# Reviewing mutations in a nanobody against a GNAT acetyltransferase

The target is a GNAT-family acetyltransferase from Eubacteriales, possibly one domain of a larger protein. Its site combines aromatic and charged residues in loops and strands with hydrophobic residues on helices.

Target sequence: MEEEILQIEELSINAFPAILTELYDGWILRYSNGYTYRGNSINPLYSSTIDLENKIDYCEDKYFKKGLPCIYKMTENAAEGLDTCLEKRGYTIEKSADIMVCEIDKSTVSQLQDVNISMDMTDEWLEGFLNLNEIIEESIKSTVKTMLSNIQNPVICVNINEGDTMIACGLGVLENRKIGLYDIIVMEQYRCKGLGGKICKEIIDQGIKNGADMAYLQVTSLNEQAVRLYNSLGFKKLYTYWYRVKKVI

Starting nanobody (VHH, 124 residues): QLQLVESGGGLVQAGGSLRLSCTASGRSTIEGWFRQGPGKEREFVASINWIFGTTYYADSVKGRFTISRDNAKNTLYLQMNSLKSEDTAVYYCAKGEGDDGFWNPHRSSSYYVWGKGTRVTVSS

The two are predicted to dock like this:
Amino acid sequence: MEEEILQIEELSINAFPAILTELYDGWILRYSNGYTYRGNSINPLYSSTIDLENKIDYCEDKYFKKGLPCIYKMTENAAEGLDTCLEKRGYTIEKSADIMVCEIDKSTVSQLQDVNISMDMTDEWLEGFLNLNEIIEESIKSTVKTMLSNIQNPVICVNINEGDTMIACGLGVLENRKIGLYDIIVMEQYRCKGLGGKICKEIIDQGIKNGADMAYLQVTSLNEQAVRLYNSLGFKKLYTYWYRVKKVI
Amino acid sequence: QLQLVESGGGLVQAGGSLRLSCTASGRSTIEGWFRQGPGKEREFVASINWIFGTTYYADSVKGRFTISRDNAKNTLYLQMNSLKSEDTAVYYCAKGEGDDGFWNPHRSSSYYVWGKGTRVTVSS
């Protein structure tokens, strides 16, 4: 696996932690109540010693017994033959996304007006994020809160308000001199007014202040507007990942 | 080409029941129902995620509405019981794909194909 892809895959796991994580012969098995692909997938990041077919059988049994689909997060650097083997077993590609990166040189940090920043995930930011994302169902809220509370690296919580109402937000996670951009949300009626760019720029500026030399994010290539925004901020595609999915029964 | 066709709307008295249907070709990860009342913005009603087998409901309809699917007929259903005047709206069928991170079945931007809508009127 290319060293840079492996590093970002590891950062991504730590920045989006599952509720439960299991290690299995170089594979990382993640469980988060069946909510999200990222939190409920197998990440086959490292070398294996167990026969591939036997490993796949074992993992299928684990996930299906829980009433969960069996899902693999794949990159081009995954073990040779794994993707083909999954396809032959009836695993379909249900989702893909691009990792985009932006190299960060010493740059002038600007102070953006009307942007709130916290180096802690406050209750205020969290409830605003949940409301803005319209995550109101209690079981989903509980899962999201638990997953976010499992982030062990420094966070940068950014928001823009109109009055008492949060109209845009974003999350930065800092690890190993990299700043990851997550959960960038702009309220629908306030889109196309530059708010997404302000959120992203503020997270990157805070990353620079804390020693980051690269920013990264993930976005579906189908989101052309977001891709254009990220290109305008200097992000370039580094690699693509996809999910191989087999549904229970 | 994915096509959505709703049916089953109509006039019903408060306390009554209706079943909406949505027929669509092709597979989709997420299927749902939205509604738009007079002078209101479109709002989420219910959805089902086929990958994880989960269902989601707006609080205003929990316990009264049930979303289901007949895979053999490629038909999504919304069973609406104990109808209230507040349920009067045009109901839209929708199909989409959730984000692979924190996604929200309630946001209309999670859905990329929409039906034309079917009107439900609940008389008092």

Numbering runs sequentially along each chain and follows no antibody scheme. The structures, and whether each mutation helps, harms or preserves binding, are computed rather than measured.

At the start, the binder's Ile51 and Phe52 lie around target Pro69. Binder Asp100 sits by target Arg38, Phe102 lies among hydrophobic side chains, and Asn104 meets the target loop around Glu134. Each step modifies the parent sequence, the best design so far.

## Step 1: I51F and G98Q

Given I51F and G98Q, the model expects essentially unaltered binding. Phe51 keeps isoleucine's contacts with target Pro69, Glu94 and Val245 and adds Lys247. Gln98 retains the backbone hydrogen bond to target Lys95 and reaches Tyr37. Binder Asp100 and Asn104 lose some contacts, perhaps offsetting these gains. The parent sequence stays.

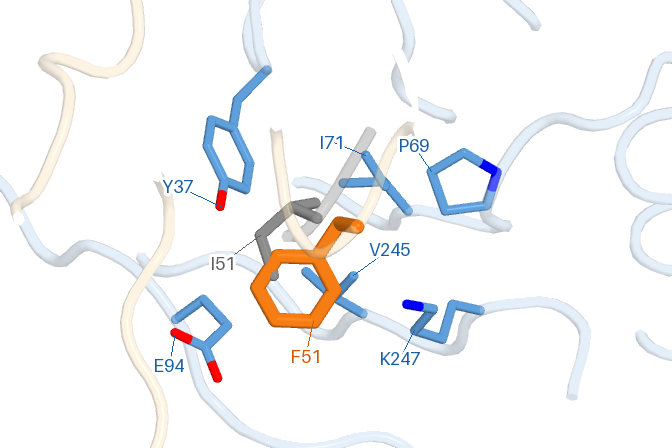
I51F near target Pro69, Glu94, Val245 and Lys247, with the old side chain gray, the new one orange and target residues blue. Only one of the repeated predictions is pictured each time, with dashes for its possible hydrogen bonds; only those that persist from model to model count as bonds in the text.

## Step 2: D99L and F102L

If D99L and F102L are introduced, binding is predicted to weaken sharply. In the parent sequence, Asp99 only grazes target Arg38 and Lys95, while Phe102 nestles among target Phe16, Tyr35, Phe129, Val144, Met147, Leu148 and Asp183. The mutant cannot be placed reliably, so no new contacts explain the drop. Both mutations are discarded.

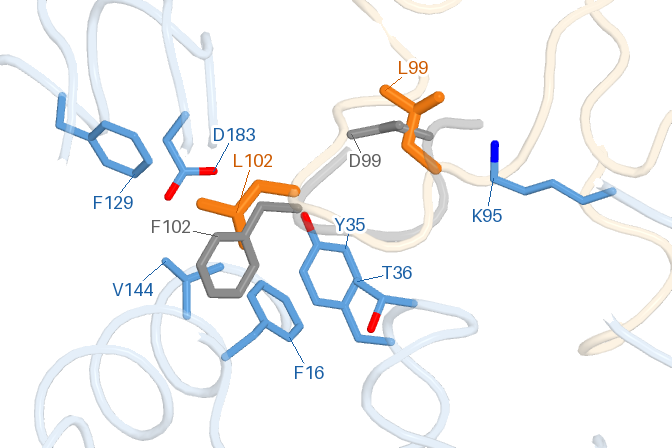
F102L and D99L with target Phe16, Tyr35, Lys95 and Phe129.

## Step 3: Y56L, D100Y and S108G

The modelled interface after Y56L, D100Y and S108G is less stable. Binder Asp100 forms a salt bridge with target Arg38, hydrogen bonds to Tyr241 and Tyr243, and backbone pairing with Tyr37 and Arg38. Tyr100 keeps a backbone bond to Arg38 but gives up the other bonds, reaching toward target Ser96, Ala97 and Thr220.

Binder position 56 trades target Ile140 for Glu137, and position 108 loses a marginal contact. The broken network is a likely cause, though not isolated here. Nothing is kept.

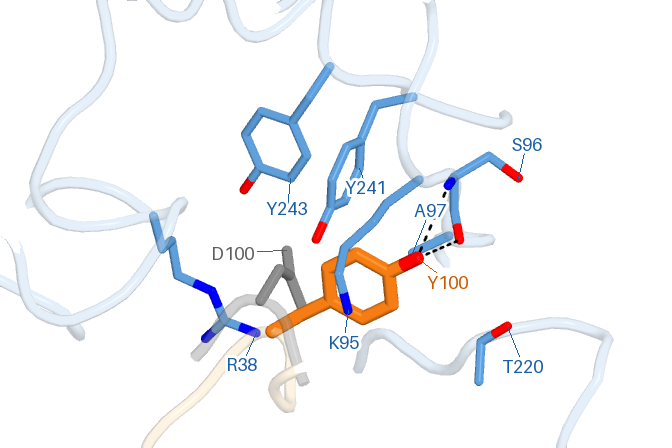
D100Y with target Arg38, Ser96, Thr220, Tyr241 and Tyr243.

## Step 4: D100K

In this binder, D100K reduces predicted binding. Lys100 loses the aspartate's whole network and only brushes target Arg38, while binder Gly98 loses its bond to target Lys95. A long, positive side chain probably cannot replace a short carboxylate that accepts hydrogen bonds beside an arginine. Asp100 stays.

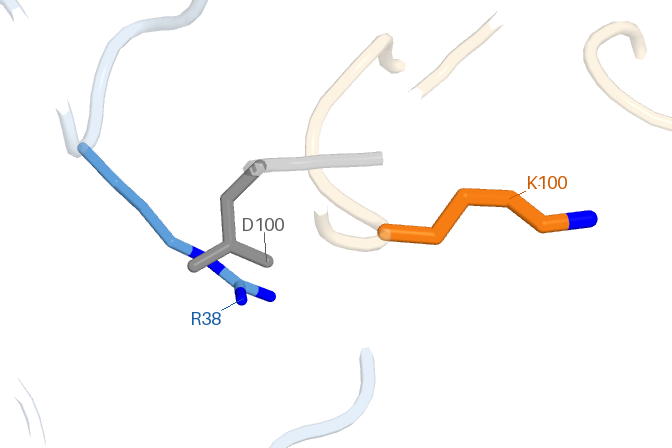
D100K beside target Arg38, with the old binder laid onto the new pose.

## Step 5: D100Y and R107M

Given D100Y and R107M, the model expects diminished binding. Tyr100 rests only against target Thr220. Met107 preserves contact with target Asn133 and Glu134 and removes a positive charge near target Arg191, but any relief apparently fails to cover the lost aspartate bonds. The pair is dropped.

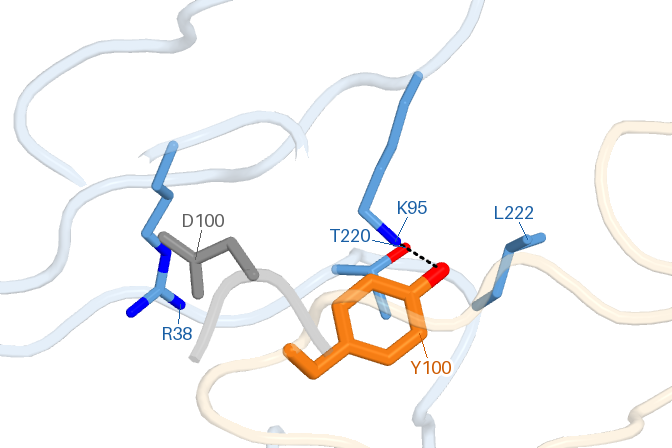
D100Y with target Arg38, Lys95, Thr220 and Leu222, the old binder overlaid on the new pose.

## Step 6: D100V and F102L

If D100V and F102L are introduced, binding is expected to weaken. Val100 holds a backbone bond to target Arg38 and touches Lys95, but its side chain cannot make polar bonds. Leu102 occupies the phenylalanine's pocket without reaching target Met147 or Leu148. Either loss could contribute, and neither mutation is retained.

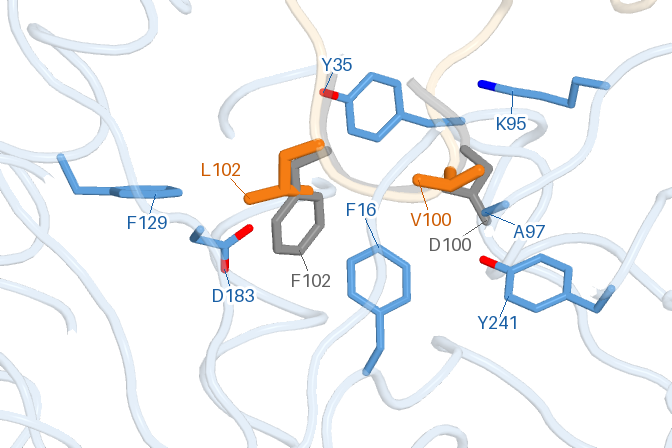
F102L and D100V with target Phe16, Tyr35, Lys95, Phe129 and Tyr241.

## Step 7: D100Y and S109F

After D100Y and S109F, the interface is computed to be less stable. Tyr100 lies against target Ser96, Ala97 and Thr220, and Phe109, like the serine, stays peripheral. Binder Arg107 gains a salt bridge to target Glu134, while Gly98 and His106 lose contacts. Every replacement of Asp100 sacrifices its carboxylate bonds, suggesting a shared cause. The parent sequence stands.

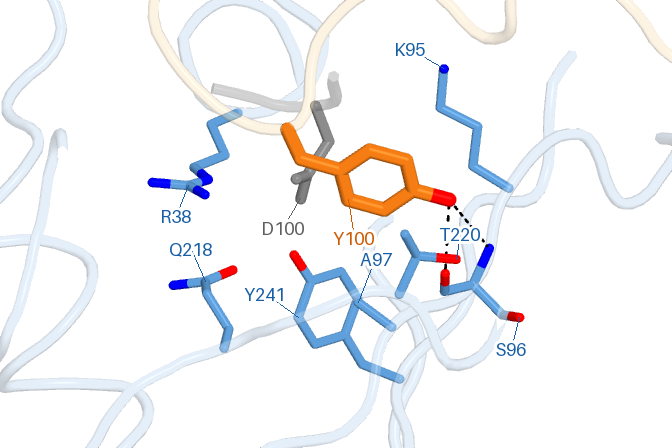
D100Y with target Arg38, Lys95, Ser96, Ala97 and Thr220.

## Step 8: W50L and T54S

In this binder, W50L and T54S together boost predicted binding. Position 50 skims target Lys247 before and after, and neither residue at 54 makes lasting contact, so local contacts do not explain the gain. Elsewhere, binder Tyr56 meets target Glu137, Pro105 meets target Ile140, and Arg107 no longer sits near target Arg191, hinting at an indirect effect. Both mutations enter the parent sequence.

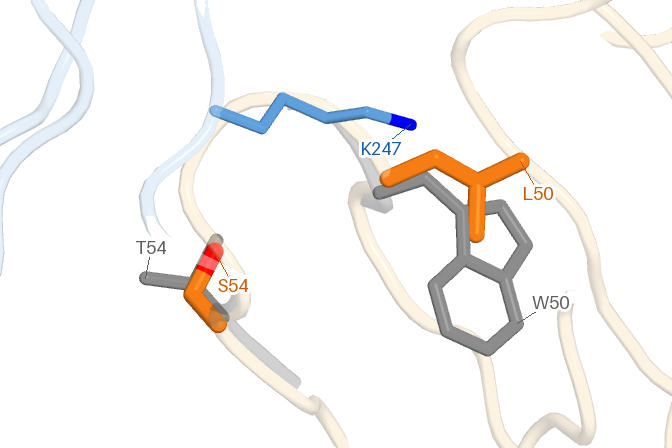
W50L and T54S with target Lys247.

## Step 9: F52L

Given F52L, the model expects greatly diminished binding. Phe52 spans target Gly34, Thr36, Asn40, Pro69 and Ile71, whereas Leu52 covers only Gly34, Tyr35 and Thr36. Binder Tyr56 and His106 also lose hold of target Glu137. Hydrophobicity alone seems insufficient here, and the ring's breadth probably matters. Phe52 stays.

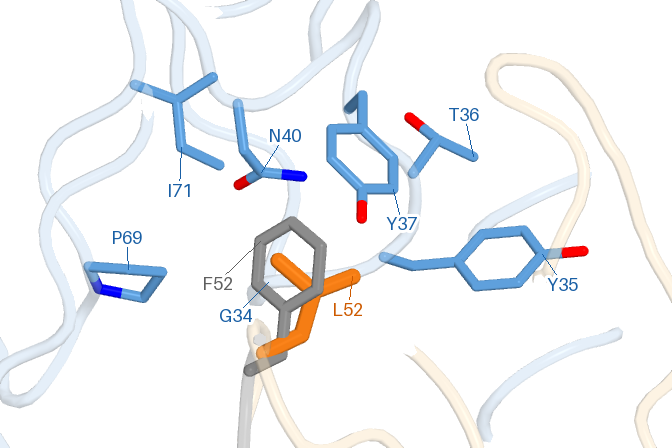
F52L with target Gly34, Thr36, Asn40, Pro69 and Ile71.

## Step 10: I51N

If I51N is introduced, predicted binding weakens. Ile51 lies against target Pro69, Glu94 and Val245; Asn51 instead hydrogen-bonds to Tyr37 and Glu94 and touches Lys247. Binder Arg27 loses its salt bridge to target Glu94. The new bonds may not repay the cost of taking a polar amide out of water. Ile51 stays.

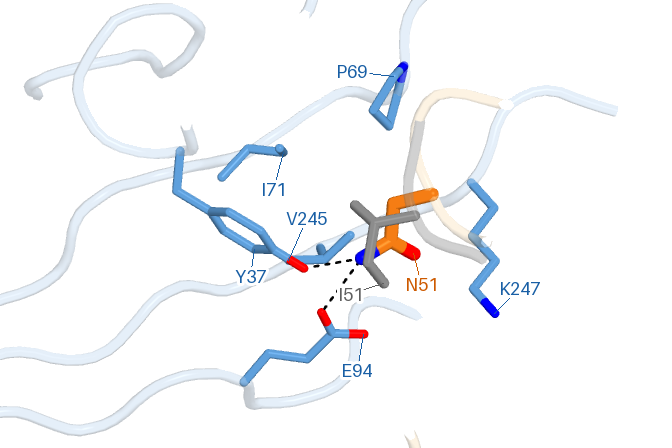
I51N with target Tyr37, Pro69, Glu94, Val245 and Lys247.

## Step 11: G98V

The modelled interface after G98V is more stable. Val98 makes the same backbone bond to target Lys95 as glycine, and binder Ile51 even loses contact with target Pro69 and Val245, so the contacts offer no explanation. Valine may restrict a flexible loop, lowering the cost of ordering it. G98V joins the parent sequence.

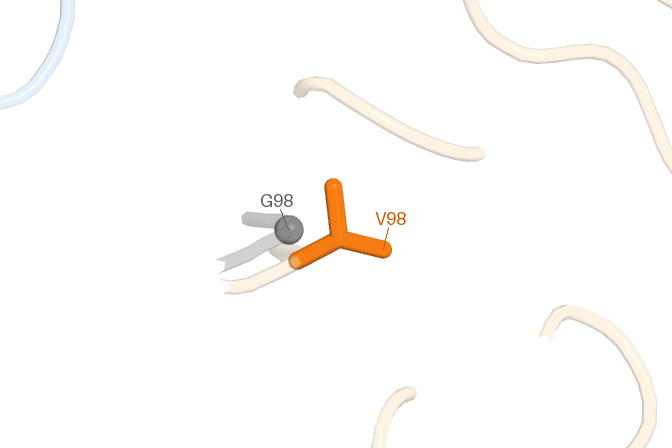
G98V, with no target residue close enough to be drawn.

## Step 12: I51L, Y56T and F102P

In this binder, I51L, Y56T and F102P reduce predicted binding severely. Beforehand, Ile51 contacts target Tyr37 and Glu94, Tyr56 contacts target Glu137 and Ile140, and Phe102 fills its pocket. The mutant yields no trustworthy arrangement to compare. Proline removes the aromatic ring and constrains the backbone, making it a suspect, but any of the three could contribute. All are discarded.

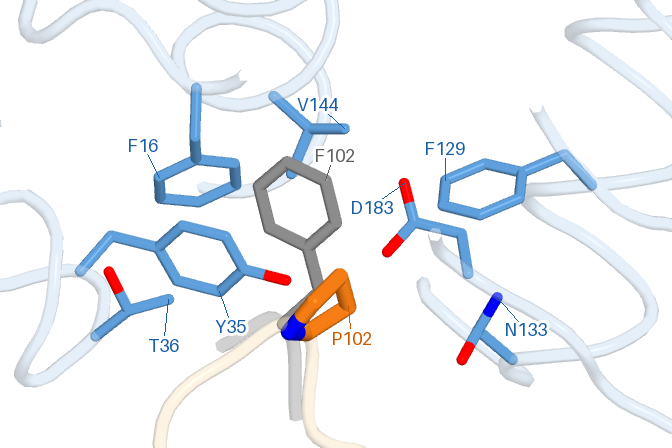
F102P with target Phe16, Tyr35, Phe129 and Val144.

## Step 13: G101S, W103L and H106Q

Given G101S, W103L and H106Q, the model expects much weaker binding. Leu103 loses tryptophan's close contact and backbone bond with target Tyr35. Gln106 still touches target Ile136 but drops the hydrogen bond to Glu137. Ser101, like glycine, makes only glancing contacts.

Nearby, binder Asp99 loses a salt bridge to target Arg38, and Asp100 its backbone pairing with target Tyr37 and Arg38. This suggests a displaced loop, attributable to no single mutation. None is kept.

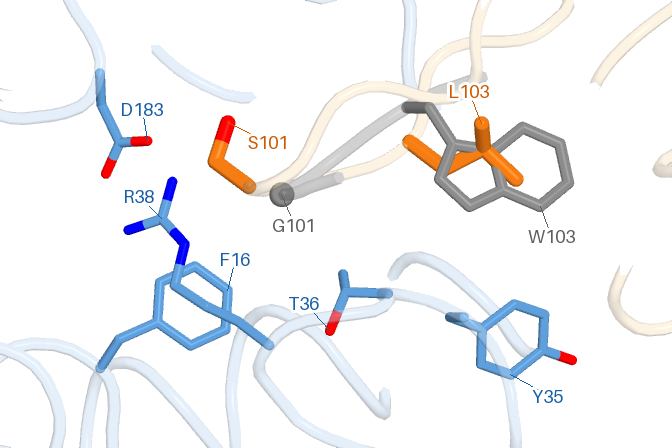
W103L and G101S with target Phe16, Tyr35, Thr36, Arg38 and Asp183.

## Step 14: R27H, N104S and Y112S

If R27H, N104S and Y112S are introduced, binding is predicted to improve. His27 hydrogen-bonds to target Glu94, which Arg27 by now only grazes. Ser104 keeps the bond to target Glu134's backbone and the contact with Ile135, while position 112 remains without steady contact. The histidine bond may help, but its share is untested. All three are carried forward.

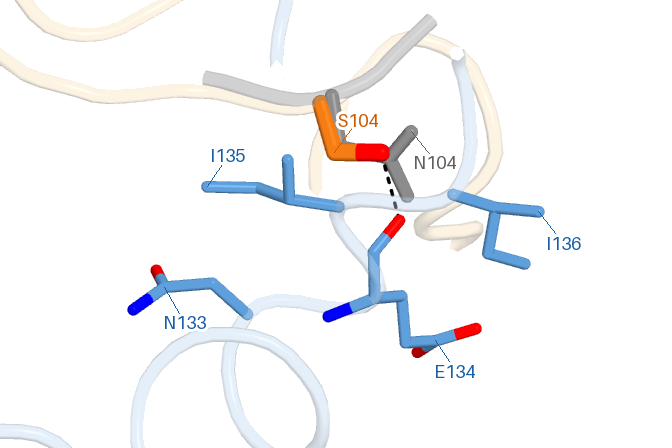
N104S with target Asn133, Glu134, Ile135 and Ile136.

## The resulting design

The best design carries R27H, W50L, T54S, G98V, N104S and Y112S. Its predicted binding is far better than the start's, and its interface is modelled with confidence.

Final sequence: QLQLVESGGGLVQAGGSLRLSCTASGHSTIEGWFRQGPGKEREFVASINLIFGSTYYADSVKGRFTISRDNAKNTLYLQMNSLKSEDTAVYYCAKGEVDDGFWSPHRSSSYSVWGKGTRVTVSS

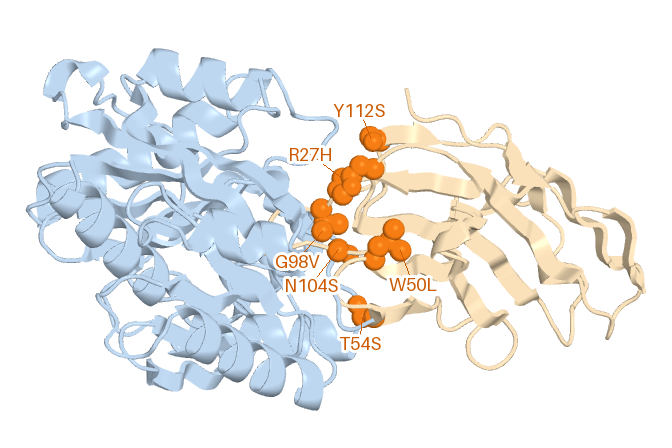
The whole final complex, with the target pale blue, the binder pale orange and side chains that differ from the start as orange spheres.

## What this target wants

The predictions favor a broad aromatic ring at binder position 52, reaching target Pro69 and Ile71, and aspartate at 100, bonded to target Arg38, Tyr241 and Tyr243. Single mutations support both, along with isoleucine over asparagine at 51 and valine over glycine at 98.

Combined mutations give less direct support for Phe102 in the hydrophobic pocket and for keeping Gly101, Trp103 and His106, the last two against target Tyr35 and Glu137 respectively. Binder His27 and Ser104 supply hydrogen bonds to target Glu94 and the Glu134 backbone, though they, like Leu50, Ser54 and Ser112, are favored only within groups.

The predictions argue against leucine at 52, asparagine at 51, a positive or hydrophobic residue at 100, and combinations that remove the aromatic ring at 102 or 103.